# Side-chain swaps in a minibinder against a BON domain-containing protein

The target was a bacterial BON domain-containing protein, or possibly one domain of it.

Target sequence: MDTAGSTPEGSGWYEIRIQGRLDSRWSARFAGMTLTTGDGYTLLAGPIVDQAALHGLLHQLRDLGLPLVSVRQVHTDDVPHAPHHRDTTGA

Starting minibinder, 75 residues: SAELLRRRAVRRLEREAKTVFAPLLTGDRTIRMVDNLDPNTEVDAIFRRDGGDVVANTTMTIGPRVYPFTERFPV

Folding the sequences together gives this model.
Amino acid sequence: MDTAGSTPEGSGWYEIRIQGRLDSRWSARFAGMTLTTGDGYTLLAGPIVDQAALHGLLHQLRDLGLPLVSVRQVHTDDVPHAPHHRDTTGA
Amino acid sequence: SAELLRRRAVRRLEREAKTVFAPLLTGDRTIRMVDNLDPNTEVDAIFRRDGGDVVANTTMTIGPRVYPFTERFPV
């Protein structure tokens, strides 16, 4: 029953900052993420299910030509309004 | 122990440098990665390309303790 993959490697809440503005037609491609556009940057914040999903997202951003500035993994306990699934029965 | 946690941090840094960040580090760009190895341990690294290598200037924090170090990964 127990495996090394019970919590997928790379899963968690991410904050990904890119340089530039993400065109609205691309927002559906990142529907699981909240997009916040500031002065000269775009912040994508949201849950990512595993390392493969993270790498796929970063490659999509590369394909759009938007320079990657930072990637931050945040533990779910630090997320201000994370989806609720962390009660004592969340196994 | 700090030694075991540093080894884990270096594995994580190497994986990301070689599999993801190397092709994204063009010109003088840097990429910052902040990762928590566990609830009490944070790895904050700035990646840059230096020739055929990726350099990770890293600060690992274990509770109140701070451990700066630099790693270099051929890519």

The site on the target spanned a helical stretch (Gln51, Leu54, His55, Leu58, Leu61 and Arg62), a loop from Leu66 to Leu68, and a strand from Val69 to Gln73 that led into Val74 and His75. Glu9, Gly10 and Tyr14, near the target's N-terminus, completed it.

All structures and binding outcomes here were computed, and none was measured in an experiment. The starting design had no reliably predicted position on the target. Each variant was built from the best design so far and compared with it.

## Phe21Arg

Carrying Phe21Arg, the modelled complex appeared less stable than that of the starting design. The swap replaced an aromatic ring in the binder's first helix with a charged side chain. Neither version could be placed on the target with confidence, so contacts could not explain the difference. Phe21 stayed.

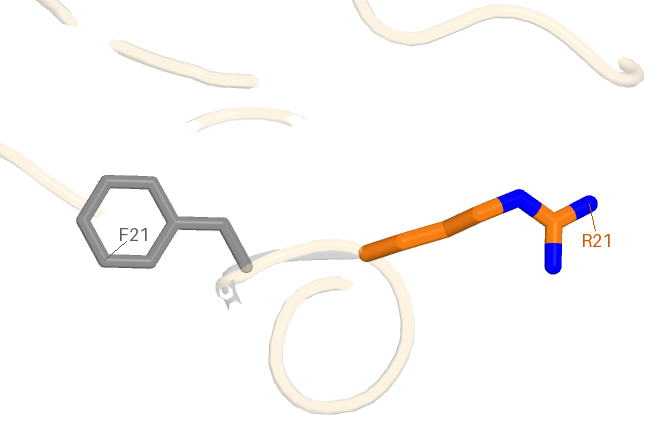
Phe21Arg, with the old binder laid onto the new pose, the old side chain gray and the new one orange; target residues, blue in close-ups, are too distant to be drawn here. These views use one predicted model apiece and draw its polar contacts as dashes; the text follows the consensus of the predictions, so the two can differ.

## Leu24Trp

In our computational screen, Leu24Trp was predicted to strengthen binding greatly. With leucine at this first-helix position, the binder had lacked a settled placement. The tryptophan lay against target Leu58, Leu61, Arg62, Pro67 and Leu68 and formed a hydrogen bond to the backbone of target Leu66. Its broad indole ring probably anchored the binder by covering the largely nonpolar surface where the target's helix met the loop. The swap was carried forward.

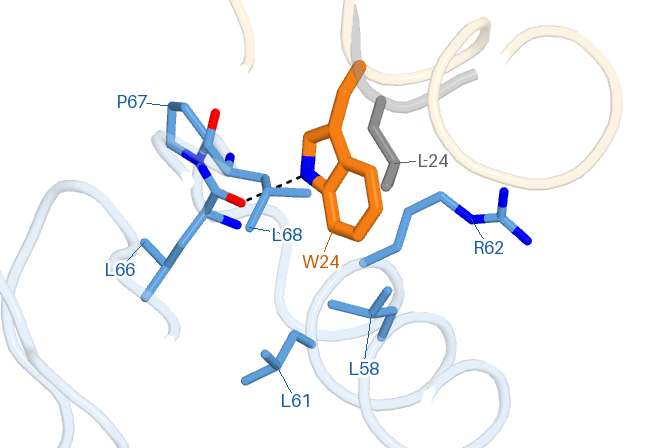
Leu24Trp with target Leu58, Leu61, Arg62, Leu66, Pro67 and Leu68.

## Arg12Tyr + Trp24Tyr

When Arg12Tyr + Trp24Tyr was applied to the binder's first helix, predicted binding went down sharply. Binder Arg12 had only grazed target Glu9, whereas Trp24 had been nestled between the target's helix and loop. The variant had no dependable docking position. Loss of the indole was the likelier cause, though this pair alone could not show that. Neither swap was kept.

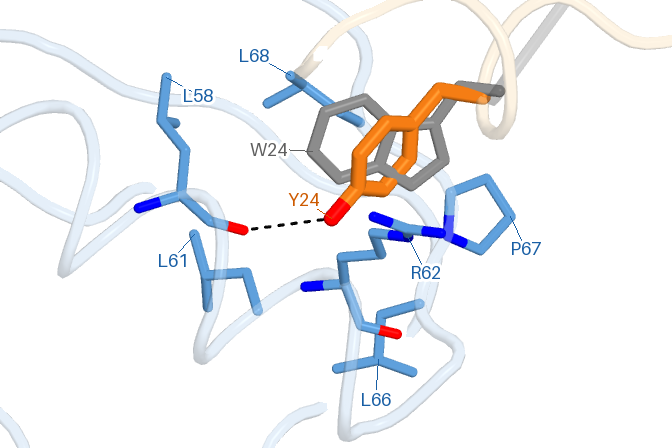
Trp24Tyr with target Leu58, Leu61, Arg62 and Leu66 to Leu68.

## Trp24Tyr + Asp38Asn

With Trp24Tyr + Asp38Asn, the modelled complex appeared far less stable than the best design so far. The tyrosine hydrogen-bonded to the backbone of target Leu58 and Arg62 and rested against Arg62 and Leu68, but it lacked the tryptophan's contacts with target Leu61, Leu66 and Pro67. Position 38, in the binder's first strand, made no lasting target contact in either form. This suggested that the new hydrogen bonds did not make up for the smaller ring in this design. Both swaps were dropped.

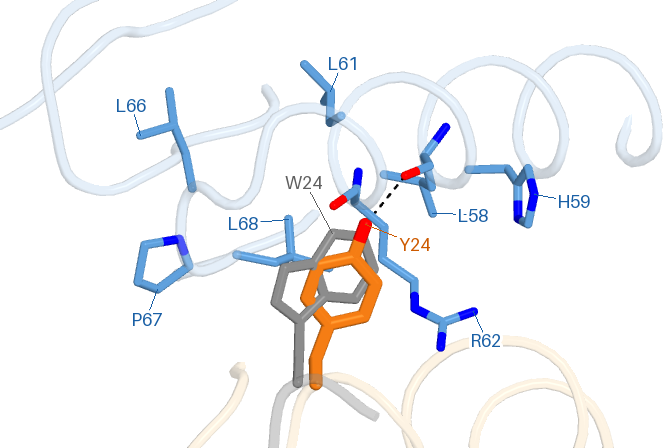
Trp24Tyr beside target Leu58, His59, Leu61, Arg62 and Leu66 to Leu68.

## Ile31Trp

Ile31Trp was predicted to weaken binding severely. Ile31, in the binder's first strand, had sat against target Leu68, and with tryptophan there the binder's placement became uncertain. The compact, branched isoleucine may have fitted a space too tight for an indole. Ile31 was retained.

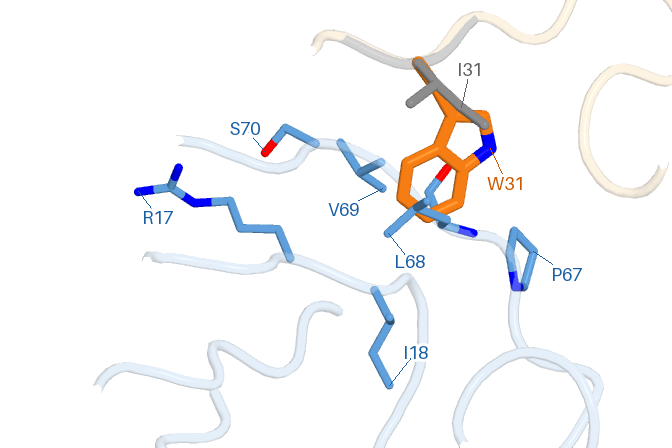
Ile31Trp laid onto the earlier pose, with target Arg17, Ile18 and Pro67 to Ser70.

## Met33Glu

Once Met33Glu was applied, computed binding fell steeply. Both side chains at this binder strand position only brushed target Val71, so the contacts did not explain the drop. One possibility was the cost of drawing a carboxylate away from water next to a nonpolar valine. The swap was discarded.

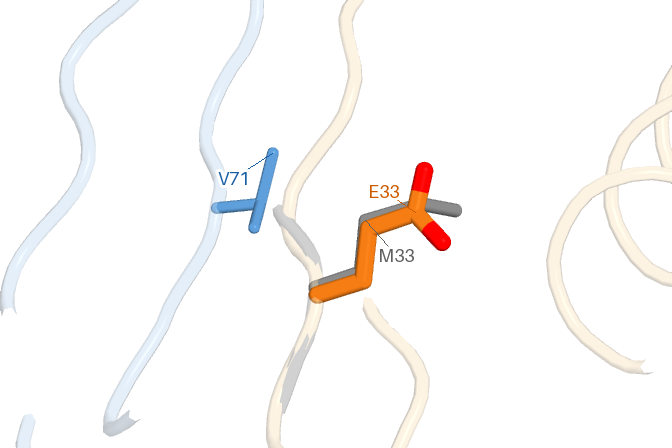
Met33Glu beside target Val71, with the old binder laid onto the new pose.

## Val20Tyr + Thr30Lys

Carrying Val20Tyr + Thr30Lys, the predicted complex appeared much less stable than the best design so far. Val20, in the binder's first helix, had pressed against target His55 and Leu58, while Thr30, in a binder loop, had skimmed target Leu68 and Val69. No trustworthy arrangement emerged for the variant. Tyrosine may have crowded the target helix, but its effect could not be separated from the lysine's. Neither was adopted.

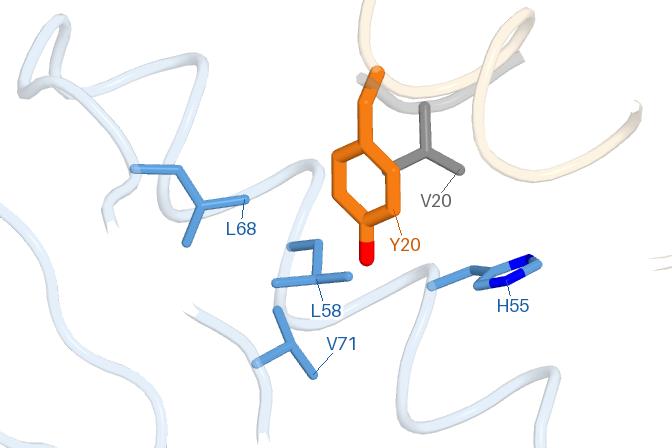
Val20Tyr laid onto the earlier pose, with target His55, Leu58, Leu68 and Val71.

## Trp24Tyr

In the screen, Trp24Tyr alone was predicted to weaken binding greatly. The tryptophan's contacts across the target's helix and loop gave way to an uncertain placement. This swap was therefore enough to cause a large loss without either of its earlier partners. At this stage the binder seemed to depend on the larger ring, and Trp24 stayed.

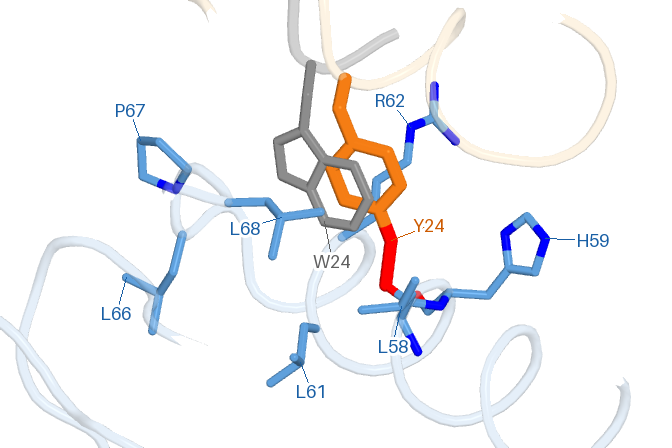
Trp24Tyr among target Leu58, His59, Leu61, Arg62 and Leu66 to Leu68.

## Met33Phe + Asp35Phe

When Met33Phe + Asp35Phe was applied to the binder's first strand, predicted binding went up by a wide margin. Met33 and Asp35 had made only glancing contact with target Val71 and Gln73, respectively, and each phenylalanine now packed against the corresponding residue. Side chains two apart on a strand point the same way, so the rings plausibly extended one nonpolar face along the target strand. The gain could not be assigned to either alone, and both were carried forward.

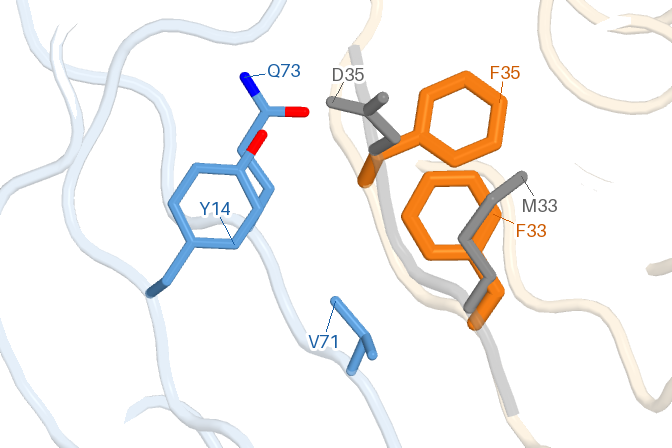
Met33Phe + Asp35Phe with target Tyr14, Val71 and Gln73.

## Asn36Phe

With Asn36Phe, the modelled complex appeared more stable than the best design so far. Asn36, in the same binder strand, had lain against target His75. Phenylalanine kept that contact and added both packing and a backbone hydrogen bond with target Gln73.

Elsewhere, binder Arg15 settled against target Gln51, binder Glu16 met target His55, and binder Pro39 gained a backbone hydrogen bond to target His75. Binder Arg12 lost its hydrogen bonds to target Tyr14 and Gln73. The benefit may thus have come from a reseating of the binder as well as from the ring itself. The swap was kept.

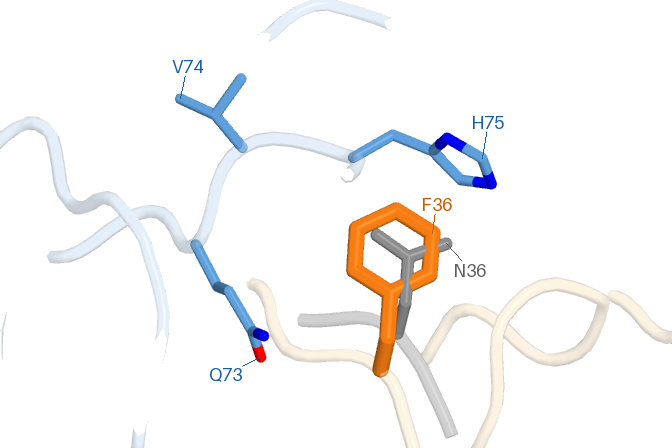
Asn36Phe with target Gln73, Val74 and His75.

## Pro23Tyr + Arg32Tyr

Pro23Tyr + Arg32Tyr was predicted to weaken binding drastically. Pro23, in the binder's first helix, had leaned on target Arg62, and the backbone of binder Arg32 had paired with that of target Val69 and Val71. The variant could not be docked reliably. Tyrosine can make the same backbone bonds as arginine, so ring bulk or loss of the proline's shape seemed likelier causes, but the swaps were not tested separately. Both were dropped.

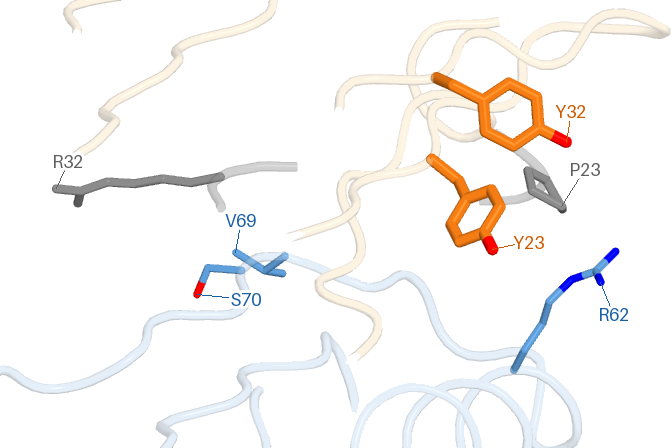
Pro23Tyr + Arg32Tyr laid onto the earlier pose, with target Arg62, Val69 and Ser70.

## Arg29Met + Phe36Gln

After Arg29Met + Phe36Gln, computed binding went down. Methionine in the binder loop lay against target Pro67, as arginine had. Gln36, however, only grazed target Gln73, Val74 and His75, losing the phenylalanine's packing and backbone hydrogen bond.

Binder Arg12 regained its hydrogen bonds to target Tyr14 and Gln73, and binder Glu42 formed a salt bridge with target Arg72. Meanwhile, binder Glu16 and Trp24 stopped packing against target His55 and Pro67, respectively, and binder Pro39 lost its bond to target His75. This partial reversal of the Asn36Phe changes pointed to position 36 without proving it responsible. Neither swap was kept.

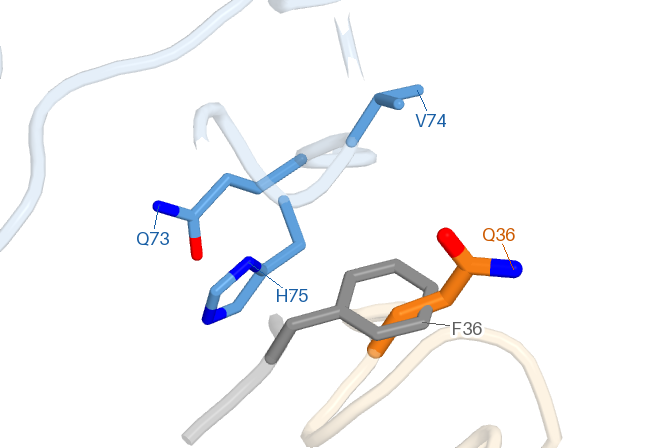
Phe36Gln with target Gln73, Val74 and His75.

## Phe33Ile

Carrying Phe33Ile, the modelled complex appeared about as stable as the best design so far. Isoleucine covered target Val71 as phenylalanine had, and binder Arg15 picked up a contact with target His55. Taken with the glutamate result, this suggested that position 33 needed nonpolar packing, with or without a ring. Phe33 stayed.

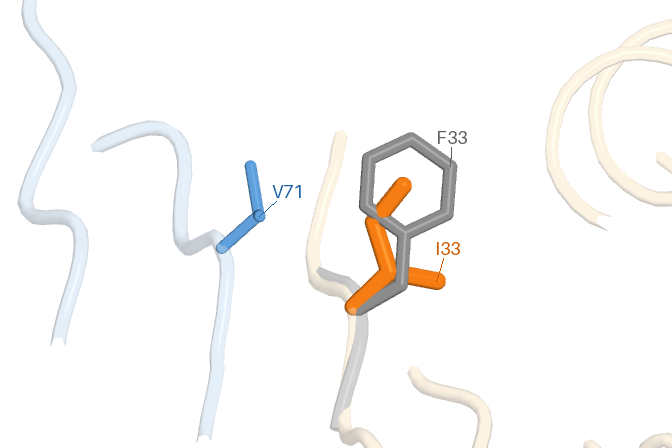
Phe33Ile beside target Val71.

## Trp24Lys

In the screen, Trp24Lys was predicted to weaken binding greatly. Trp24 had been resting on target Leu61, Arg62, Pro67 and Leu68, and with lysine the binder had no well-defined position. A slender, charged chain probably could not cover that patch, and target Arg62 may also have repelled it. The swap was rejected.

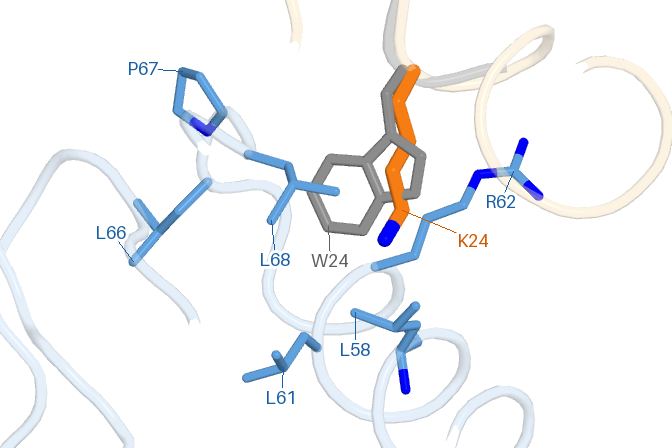
Trp24Lys laid onto the earlier pose, with target Leu58, Leu61, Arg62 and Leu66 to Leu68.

## Trp24Tyr, alongside Phe33, Phe35 and Phe36

When Trp24Tyr was applied to this later binder, predicted binding stayed roughly flat. Tyrosine gave up the contact with target Leu61, kept those with Arg62, Pro67 and Leu68, and hydrogen-bonded to the backbone of target Leu58 and Arg62. Binder Arg12 also gained a hydrogen bond to target Tyr14.

The same swap had been very costly before the strand acquired its phenylalanines. Their added packing may have held the binder steady enough for a smaller aromatic ring to serve. With no clear gain, Trp24 was retained.

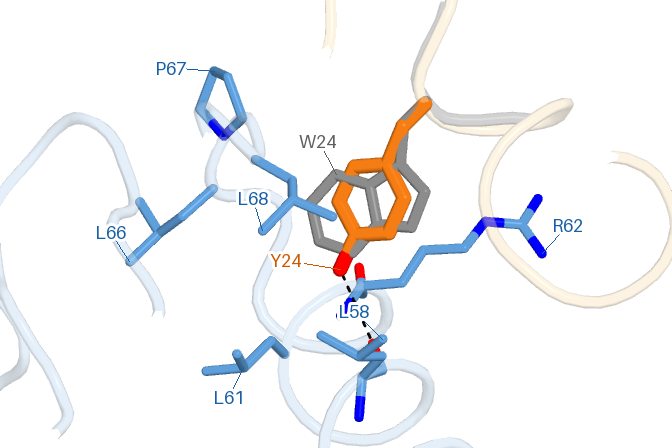
Trp24Tyr with target Leu58, Leu61, Arg62, Leu66, Pro67 and Leu68.

## Arg32Ala

With Arg32Ala, the predicted complex appeared about as stable as the best design so far. Alanine preserved the binder strand's backbone hydrogen bonds to target Val69 and Val71 and added a contact with target Ser70. The position evidently contributed mainly through its backbone, although the earlier tyrosine pair left its tolerance for rings in doubt. Arg32 stayed.

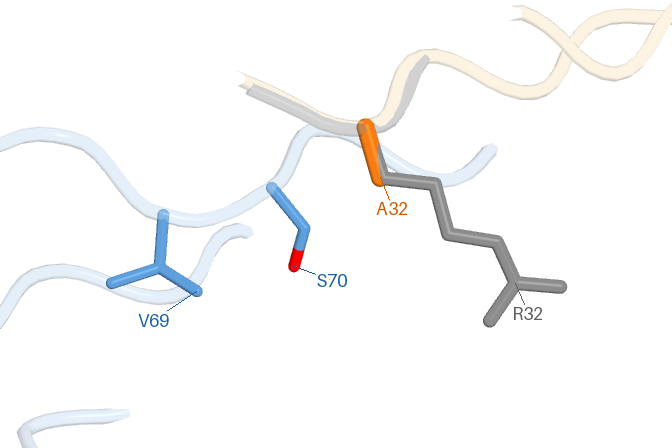
Arg32Ala with target Val69 and Ser70.

## Leu24Trp + Met33Phe + Asp35Phe + Asn36Phe

The best design overall carried Leu24Trp + Met33Phe + Asp35Phe + Asn36Phe. It was predicted to bind far better than the starting design, through a confidently modelled interface.

Final sequence: SAELLRRRAVRRLEREAKTVFAPWLTGDRTIRFVFFLDPNTEVDAIFRRDGGDVVANTTMTIGPRVYPFTERFPV

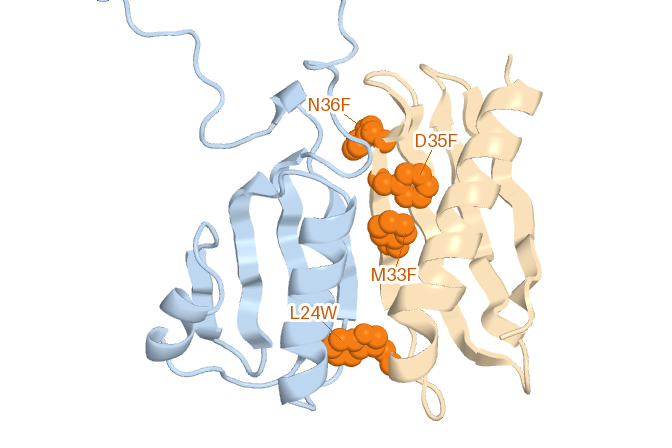
The whole final complex, with the target pale blue, the binder pale orange and the side chains that differ from the start as orange spheres.

## What this target wanted from a binder

The predictions favored an aromatic anchor at binder position 24, set against target Leu61, Arg62, Pro67 and Leu68. Tryptophan was the most dependable choice, and tyrosine matched it only after the strand phenylalanines were in place. Nonpolar binder residues surrounded the anchor: Val20 on target His55 and Leu58, Phe21 on target Leu68 and Val71, Pro23 on target Arg62, and Ile31 on target Leu68. Binder Arg15 added a salt bridge to target Glu9 and a hydrogen bond to target Gln51, and binder Glu16 hydrogen-bonded to target His55, though neither position was varied.

The predictions also favored a binder strand paired with the target's, joining the backbone of binder positions 32 and 34 to target Val69, Val71 and Gln73. Arginine and alanine served about equally at 32, as did phenylalanine and isoleucine at 33. Phenylalanine was preferred at 36, against target Gln73 and His75. The role of binder Phe35 was less certain, since it arrived with Phe33 and was not among the final contacts.

The swaps to avoid, by these predictions, were those that put a charge at binder position 21, 24 or 33, or tryptophan at 31. Tyrosine at 20, 23 or 32 and glutamine at 36 were also suspect, though each was tried only as part of a pair. Large rings seemed to help only where the target offered room and a surface for them to cover.